A lone histidine, flanked by aliphatic side chains and basic residues, marked the largely helical site on this target, a disease resistance N-terminal domain-containing protein from the grasses (Poaceae). The binder was a nanobody, numbered here sequentially along its chain rather than by an antibody convention. Every structure and outcome below was computed, and nothing was measured.

Target sequence: MAPVVSASLGTLGPLLVKLTAFLAGECGCLKGVRREIRSLKSELTSMHAAVQKYTMLVDPDVEVKACISLVRELAYDIEDCVDKFIHQLGSGGRHGSFMDFFRKTAHRLKTLGSRRGITTKLMI

Starting nanobody: QVQLVESGGGLVQAGGSLRLSCAASGSIFRIIISGWYRQAPGKQRELVAAITSDGGTVYADSVKGRFTISRGNAKNTVYLQMNSLSVEDTAVYYCAADILLDGGSEIDYDYDPYWGQGTQVTVSS

Structure prediction before any mutation:
């Protein structure tokens, strides 16, 4: 039986696909945020791989469970932000606050994995 | 180094079917996402379907119910079964994948997608 944690990853995969599709577009409207979105996707991809490895554990320790919960909550926030960003592109809006969010969130993910050693352990 | 090679494109009449294949080779630790994208002349490249390493799938609304993405037994191959094709499906189809590289003692942190060369699908009426 697959661990229950695999069901809790349901948002990360589709989010990664959404970001990948977004980056594949050649729309000039991404100017100024493309690097930040690529960095965010890179950190989420690493975290997805790490979390997937740990879903194979019967009973992950409490720090791994806490990290998974934080990543899950961040994924919801990221998806909401991306959806607002995409809607605003259709309306011709500005990108400054979105760039700050994407940059800060990528940093949070990198720091979370590095500080706790979870990303390194989870990926190997 | 990773290489993606698409196959299975061609000319087909409306209502027909095609099956695209994408094989990945190289120094691969893990493929996280495999996807099919398409670009028609004068249009932006758009996602058609994607599959994640944990089995999740996503489809564009325009292809739901007609196209199916799947992985082969060797997990470095991905397929796109395209049924009930129409002229609006005419495009170059690209395979893309997010891959963690096997750098020997470390996994590469920069996960930019790898792209295939594309395969033309042409649907005639």

In the starting model, the nanobody's CDR1 lay against that histidine, target His48, while CDR2 covered target Gly13, Pro14 and Val17, and CDR3 formed salt bridges with target Arg38 and Lys41. Each mutant was compared with its parent, the best design up to that point. All mutations were in the nanobody.

## Val58Trp + Tyr111Asp

Val58Trp + Tyr111Asp ranked higher and became the parent. In CDR2, Val58 had touched target Pro14 and Val17, whereas tryptophan covered Val17 and Ala21, a nonpolar surface suited to a broad ring. In CDR3, Tyr111 had rested on target Ser42, and the aspartate only grazed Arg38. The nanobody also shifted on the target, and neither mutation could be credited separately.

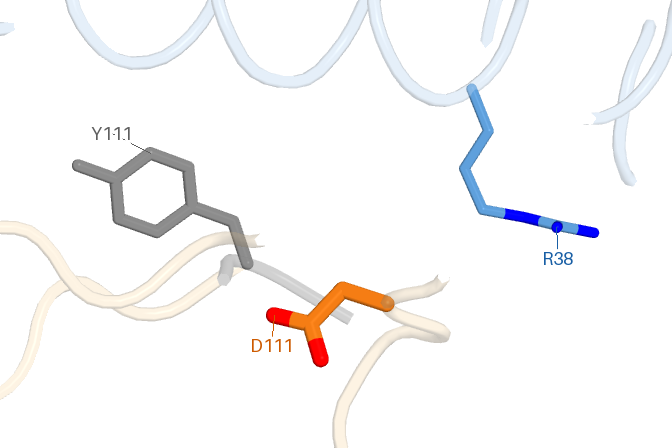
Tyr111Asp near target Arg38, with the old binder laid onto the new pose, the old side chain in gray, the new in orange and the target in blue. Throughout, dashed lines are the polar contacts of just the one model drawn; some don't hold up in repeat predictions, and the text doesn't count them.

## Asp98Leu

Asp98Leu was strongly disfavored by the calculation. Asp98 in CDR3 had formed a salt bridge with target Lys41, and the mutant could not be placed reliably on the target. Leucine is similarly branched but uncharged, so it probably left the lysine without a partner.

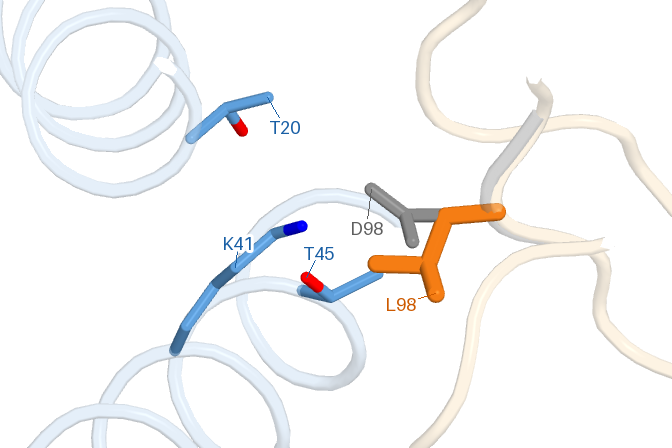
Asp98Leu laid onto the parent's pose, with target Thr20, Lys41 and Thr45.

## Asp54Tyr + Trp58Ser

With Asp54Tyr + Trp58Ser, the modelled interface deteriorated sharply. In the parent's CDR2, Asp54 had leaned on target His48 and hydrogen-bonded to it, while Trp58 covered target Val17 and Ala21. No dependable arrangement emerged for the mutant. Tyrosine may have crowded the histidine, serine may have uncovered the nonpolar patch, or both.

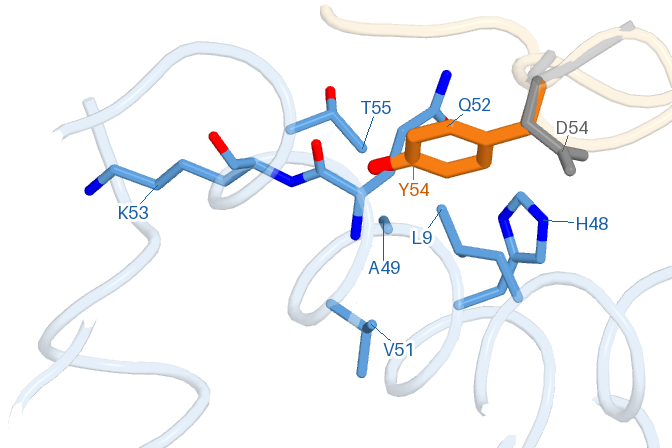
Asp54Tyr laid onto the parent's pose, with target residues including Leu9, His48 and Gln52.

## Ile32Asp + Asp110Phe

Ile32Asp + Asp110Phe ranked far lower, leaving the nanobody's placement uncertain. Ile32 in CDR1 had nestled against target Thr45, His48 and Ala49, whereas Asp110 in CDR3 had only brushed target Arg35. The cost of burying a carboxylate at position 32 was a plausible cause, although the paired mutations did not isolate it.

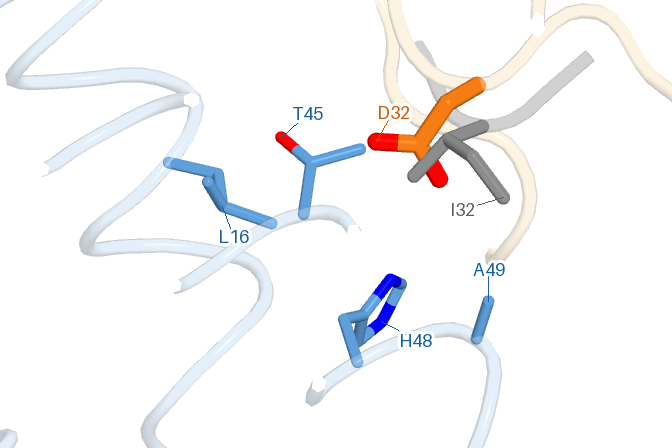
Ile32Asp among target Leu16, Thr45, His48 and Ala49.

## Ile107Trp

Ile107Trp was predicted to be neutral and was not kept. In the parent, Ile107 of CDR3 touched target Thr45, and its backbone hydrogen-bonded to target Ser42. Tryptophan made no lasting contact, which suggested that those interactions had contributed little.

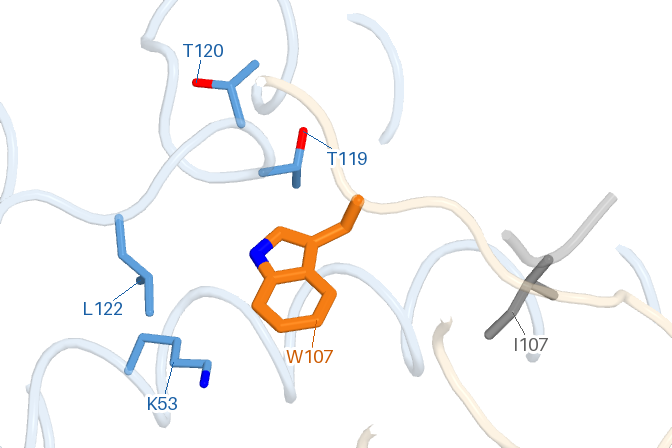
Ile107Trp with target Lys53, Thr119, Thr120 and Leu122, the old binder laid onto the new pose.

## Ser53Ile

Ser53Ile was predicted to diminish binding greatly. Ser53 in CDR2 had hydrogen-bonded to target Gln52 through both backbone and side chain, and the mutant had no well-defined position on the target. Isolated from any other mutation, this result pointed to the lost hydroxyl, the added branched bulk, or both.

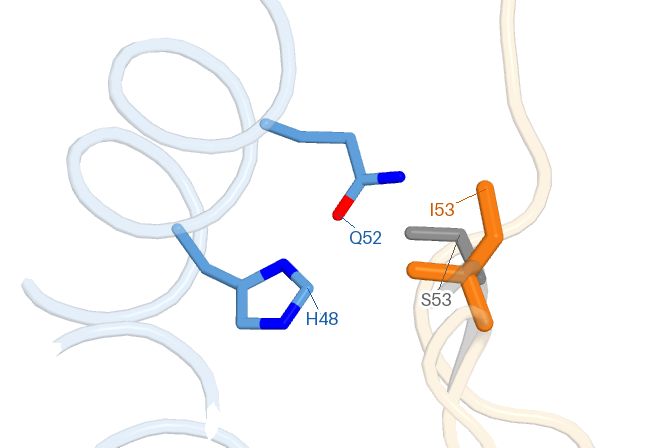
Ser53Ile beside target His48 and Gln52.

## Ser105Leu

Ser105Leu left the ranking essentially unchanged, and the parent stood. Neither residue at this CDR3 position engaged the target consistently, so the added hydrophobic surface apparently had nothing to cover. Nanobody Tyr109 gained a contact with target Thr45, without evident benefit.

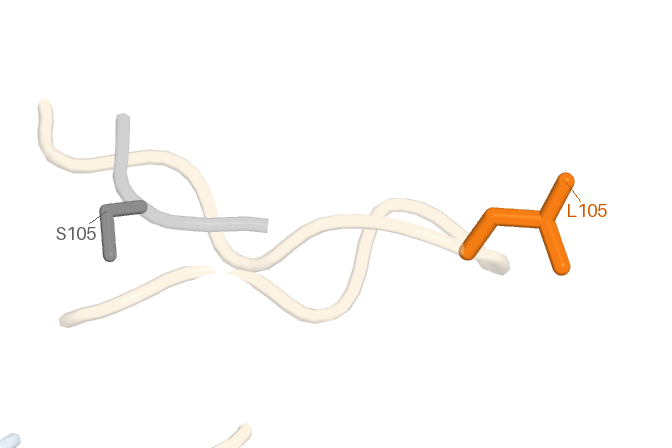
Ser105Leu, the old binder laid onto the new pose, with no target residue close enough to draw.

## Ile107Glu

The calculation was indifferent to Ile107Glu, and isoleucine stayed. Like tryptophan, glutamate gave up the backbone hydrogen bond to target Ser42 and the contact with Thr45, and found no stable replacement. Tolerance of aliphatic, aromatic and acidic side chains implied that position 107 bore little of the load.

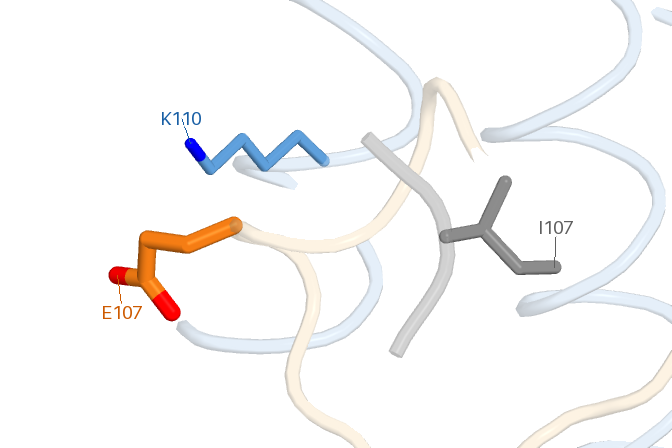
Ile107Glu with target Lys110, the old binder laid onto the new pose.

## Asp54Thr

With Asp54Thr the modelled interface improved, and this mutant became the parent. Threonine preserved the hydrogen bond and packing with target His48 and also reached Gln52. Its hydroxyl and methyl groups may have suited a spot offering both polar and van der Waals contact. Neighboring changes could also have mattered: nanobody Arg30 settled against target Lys53, while nanobody Ser53 lost its backbone hydrogen bond to target Gln52.

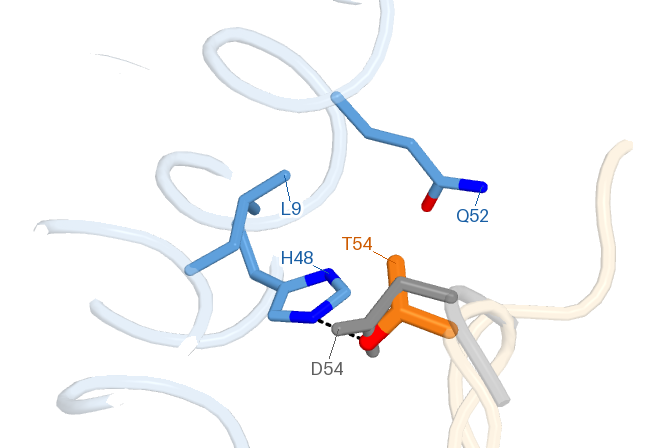
Asp54Thr beside target Leu9, His48 and Gln52.

## Arg30Ser

Arg30Ser was predicted to be deleterious. Arg30 in CDR1 had hydrogen-bonded to the backbone of target Ala49 and lain against Lys53, whereas the short serine held no regular contact. Arginine's reach apparently outweighed any repulsion from the nearby lysine, so removing a like-charge pair did not pay.

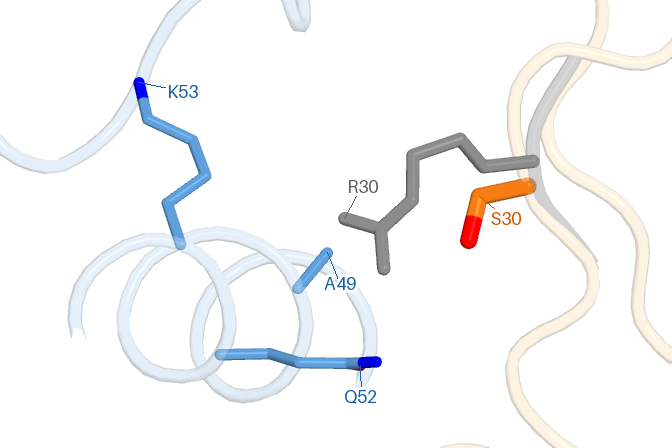
Arg30Ser with target Ala49, Gln52 and Lys53.

## Asp110Asn

Asp110Asn ranked about level with the parent and was set aside. Asp110 had been at the edge of contact with target Arg38, and asparagine had no persistent partner. So marginal an approach between opposite charges was probably worth little.

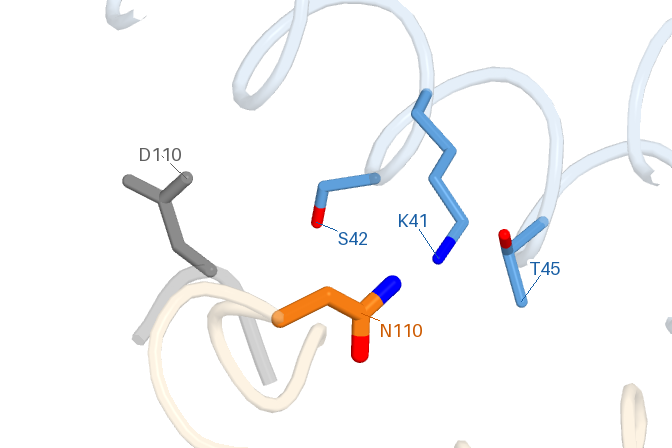
Asp110Asn with target Lys41, Ser42 and Thr45, the old binder laid onto the new pose.

## Asp98Ser

The calculation disfavored Asp98Ser. A hydrogen bond replaced the salt bridge to target Lys41, and nanobody Arg30 lost its packing against target Lys53. The setback was milder than with leucine, consistent with a lysine best served by a carboxylate, partly by a hydroxyl and poorly by a hydrocarbon.

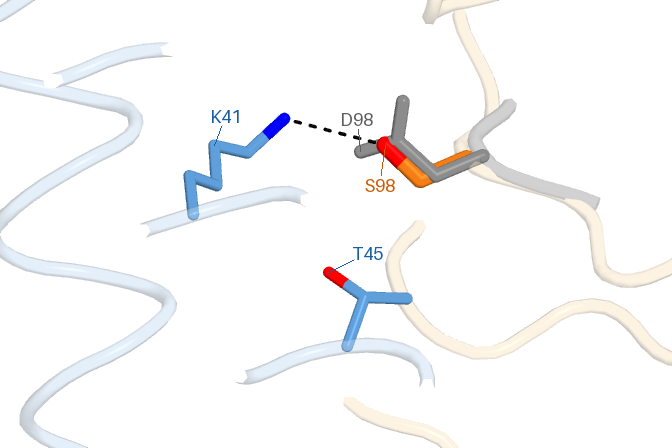
Asp98Ser beside target Lys41 and Thr45.

## Trp58Lys

Trp58Lys ranked far below the parent. The indole had covered target Val17 and Ala21, and with lysine no convincing complex was obtained. A flexible chain ending in a charge was presumably a poor cover for this nonpolar patch.

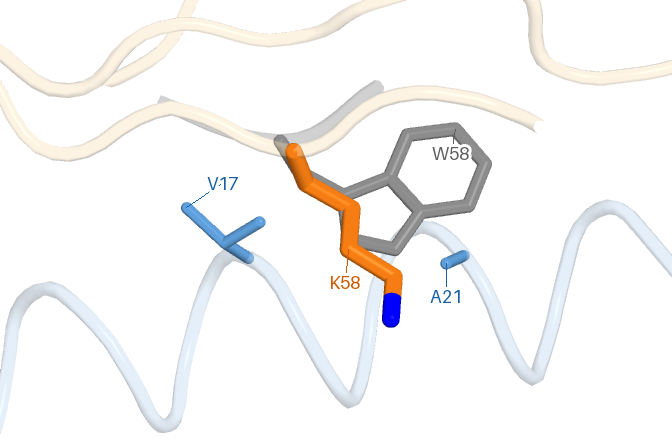
Trp58Lys with target Val17 and Ala21.

## Trp58Asp

Trp58Asp was predicted to be severely deleterious. Replacing the ring that lay on target Val17 and Ala21 again left the nanobody's position unresolved. Because both charges fared badly, while valine and tryptophan each supported an interface, the likely requirement was hydrophobic surface.

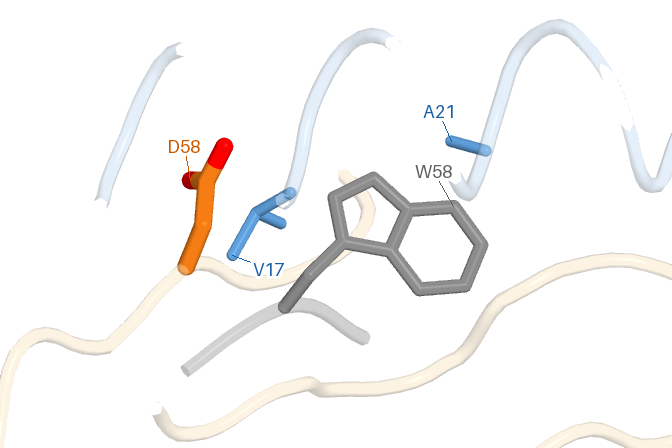
Trp58Asp with target Val17 and Ala21.

## Tyr109Pro + Asp110Ser

Tyr109Pro + Asp110Ser was neutral in the calculation and was not carried forward. Tyr109 had skimmed target Ser42 and Ser46, and proline sat more closely on Ser42. Position 110 lost its faint contact with target Arg38. Elsewhere, nanobody Arg30 moved its packing from target Lys53 to Gln52, and framework Tyr37 met target Ala24. These changes were either minor or offset one another.

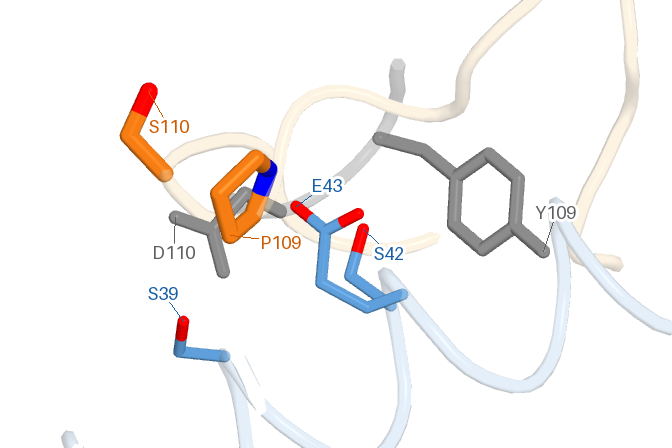
Tyr109Pro + Asp110Ser with target Ser39, Ser42 and Glu43, the old binder laid onto the new pose.

## Gly56Ser

Gly56Ser was predicted to boost binding greatly and was retained. Gly56 in CDR2 had scarcely reached target Val17, whereas serine fitted against Gly13 and Pro14. A glycine leaves a shallow hollow on a helix, which the small serine may have filled. Serine may also have stiffened the loop, since the contacts alone did not clearly explain so large a gain.

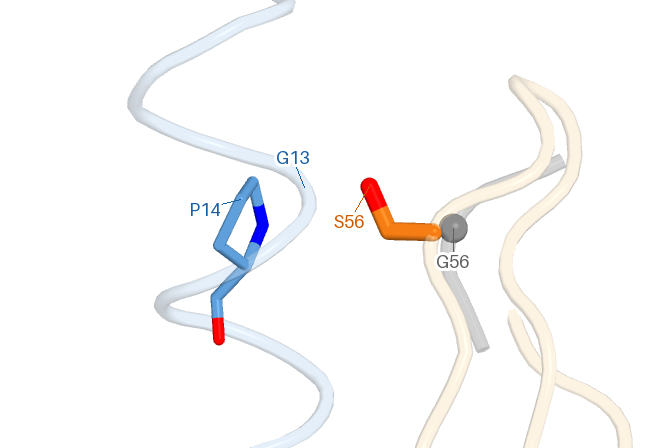
Gly56Ser beside target Gly13 and Pro14.

## The resulting interface

The best design carried Asp54Thr + Gly56Ser + Trp58 in place of Val58, together with Tyr111Asp. It ranked far higher than the starting nanobody, and its interface was predicted with confidence.

Final nanobody: QVQLVESGGGLVQAGGSLRLSCAASGSIFRIIISGWYRQAPGKQRELVAAITSTGSTWYADSVKGRFTISRGNAKNTVYLQMNSLSVEDTAVYYCAADILLDGGSEIDYDDDPYWGQGTQVTVSS

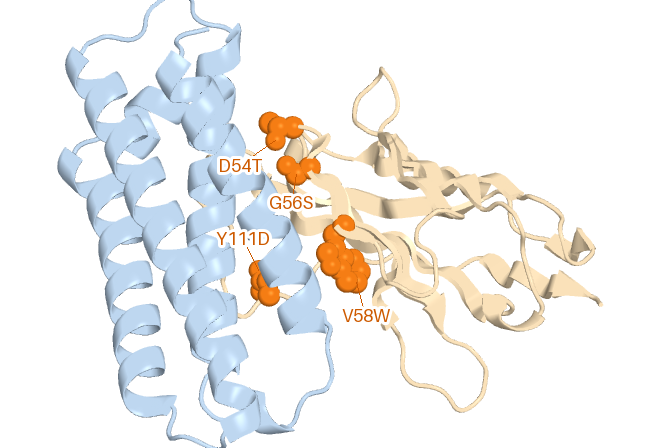
The whole final complex, with the target in pale blue, the nanobody in pale orange and side chains differing from the start as orange spheres.

The predictions favored a binder carried by CDR2, CDR1 and an acidic anchor in CDR3. In CDR2, they preferred a hydrophobic side chain at 58, tryptophan in the best design, over target Val17 and Ala21. Small hydroxyl-bearing residues completed that loop's fit: Ser53 at target Gln52, Thr54 at target His48, and Ser56 at target Gly13 and Pro14. In CDR1, they favored the long Arg30 reaching the backbone of target Ala49, and probably the nonpolar Ile32 against target Thr45, His48 and Ala49. In CDR3, they called for the carboxylate of Asp98 opposite target Lys41, while positions 105, 107, 109 and 110 accepted substitutions without gain.

The changes to avoid, as far as the calculations showed, were a charge of either sign at 58, a bulky hydrophobe at 53, loss of the acid at 98, and shortening Arg30 merely because it lay near a target lysine.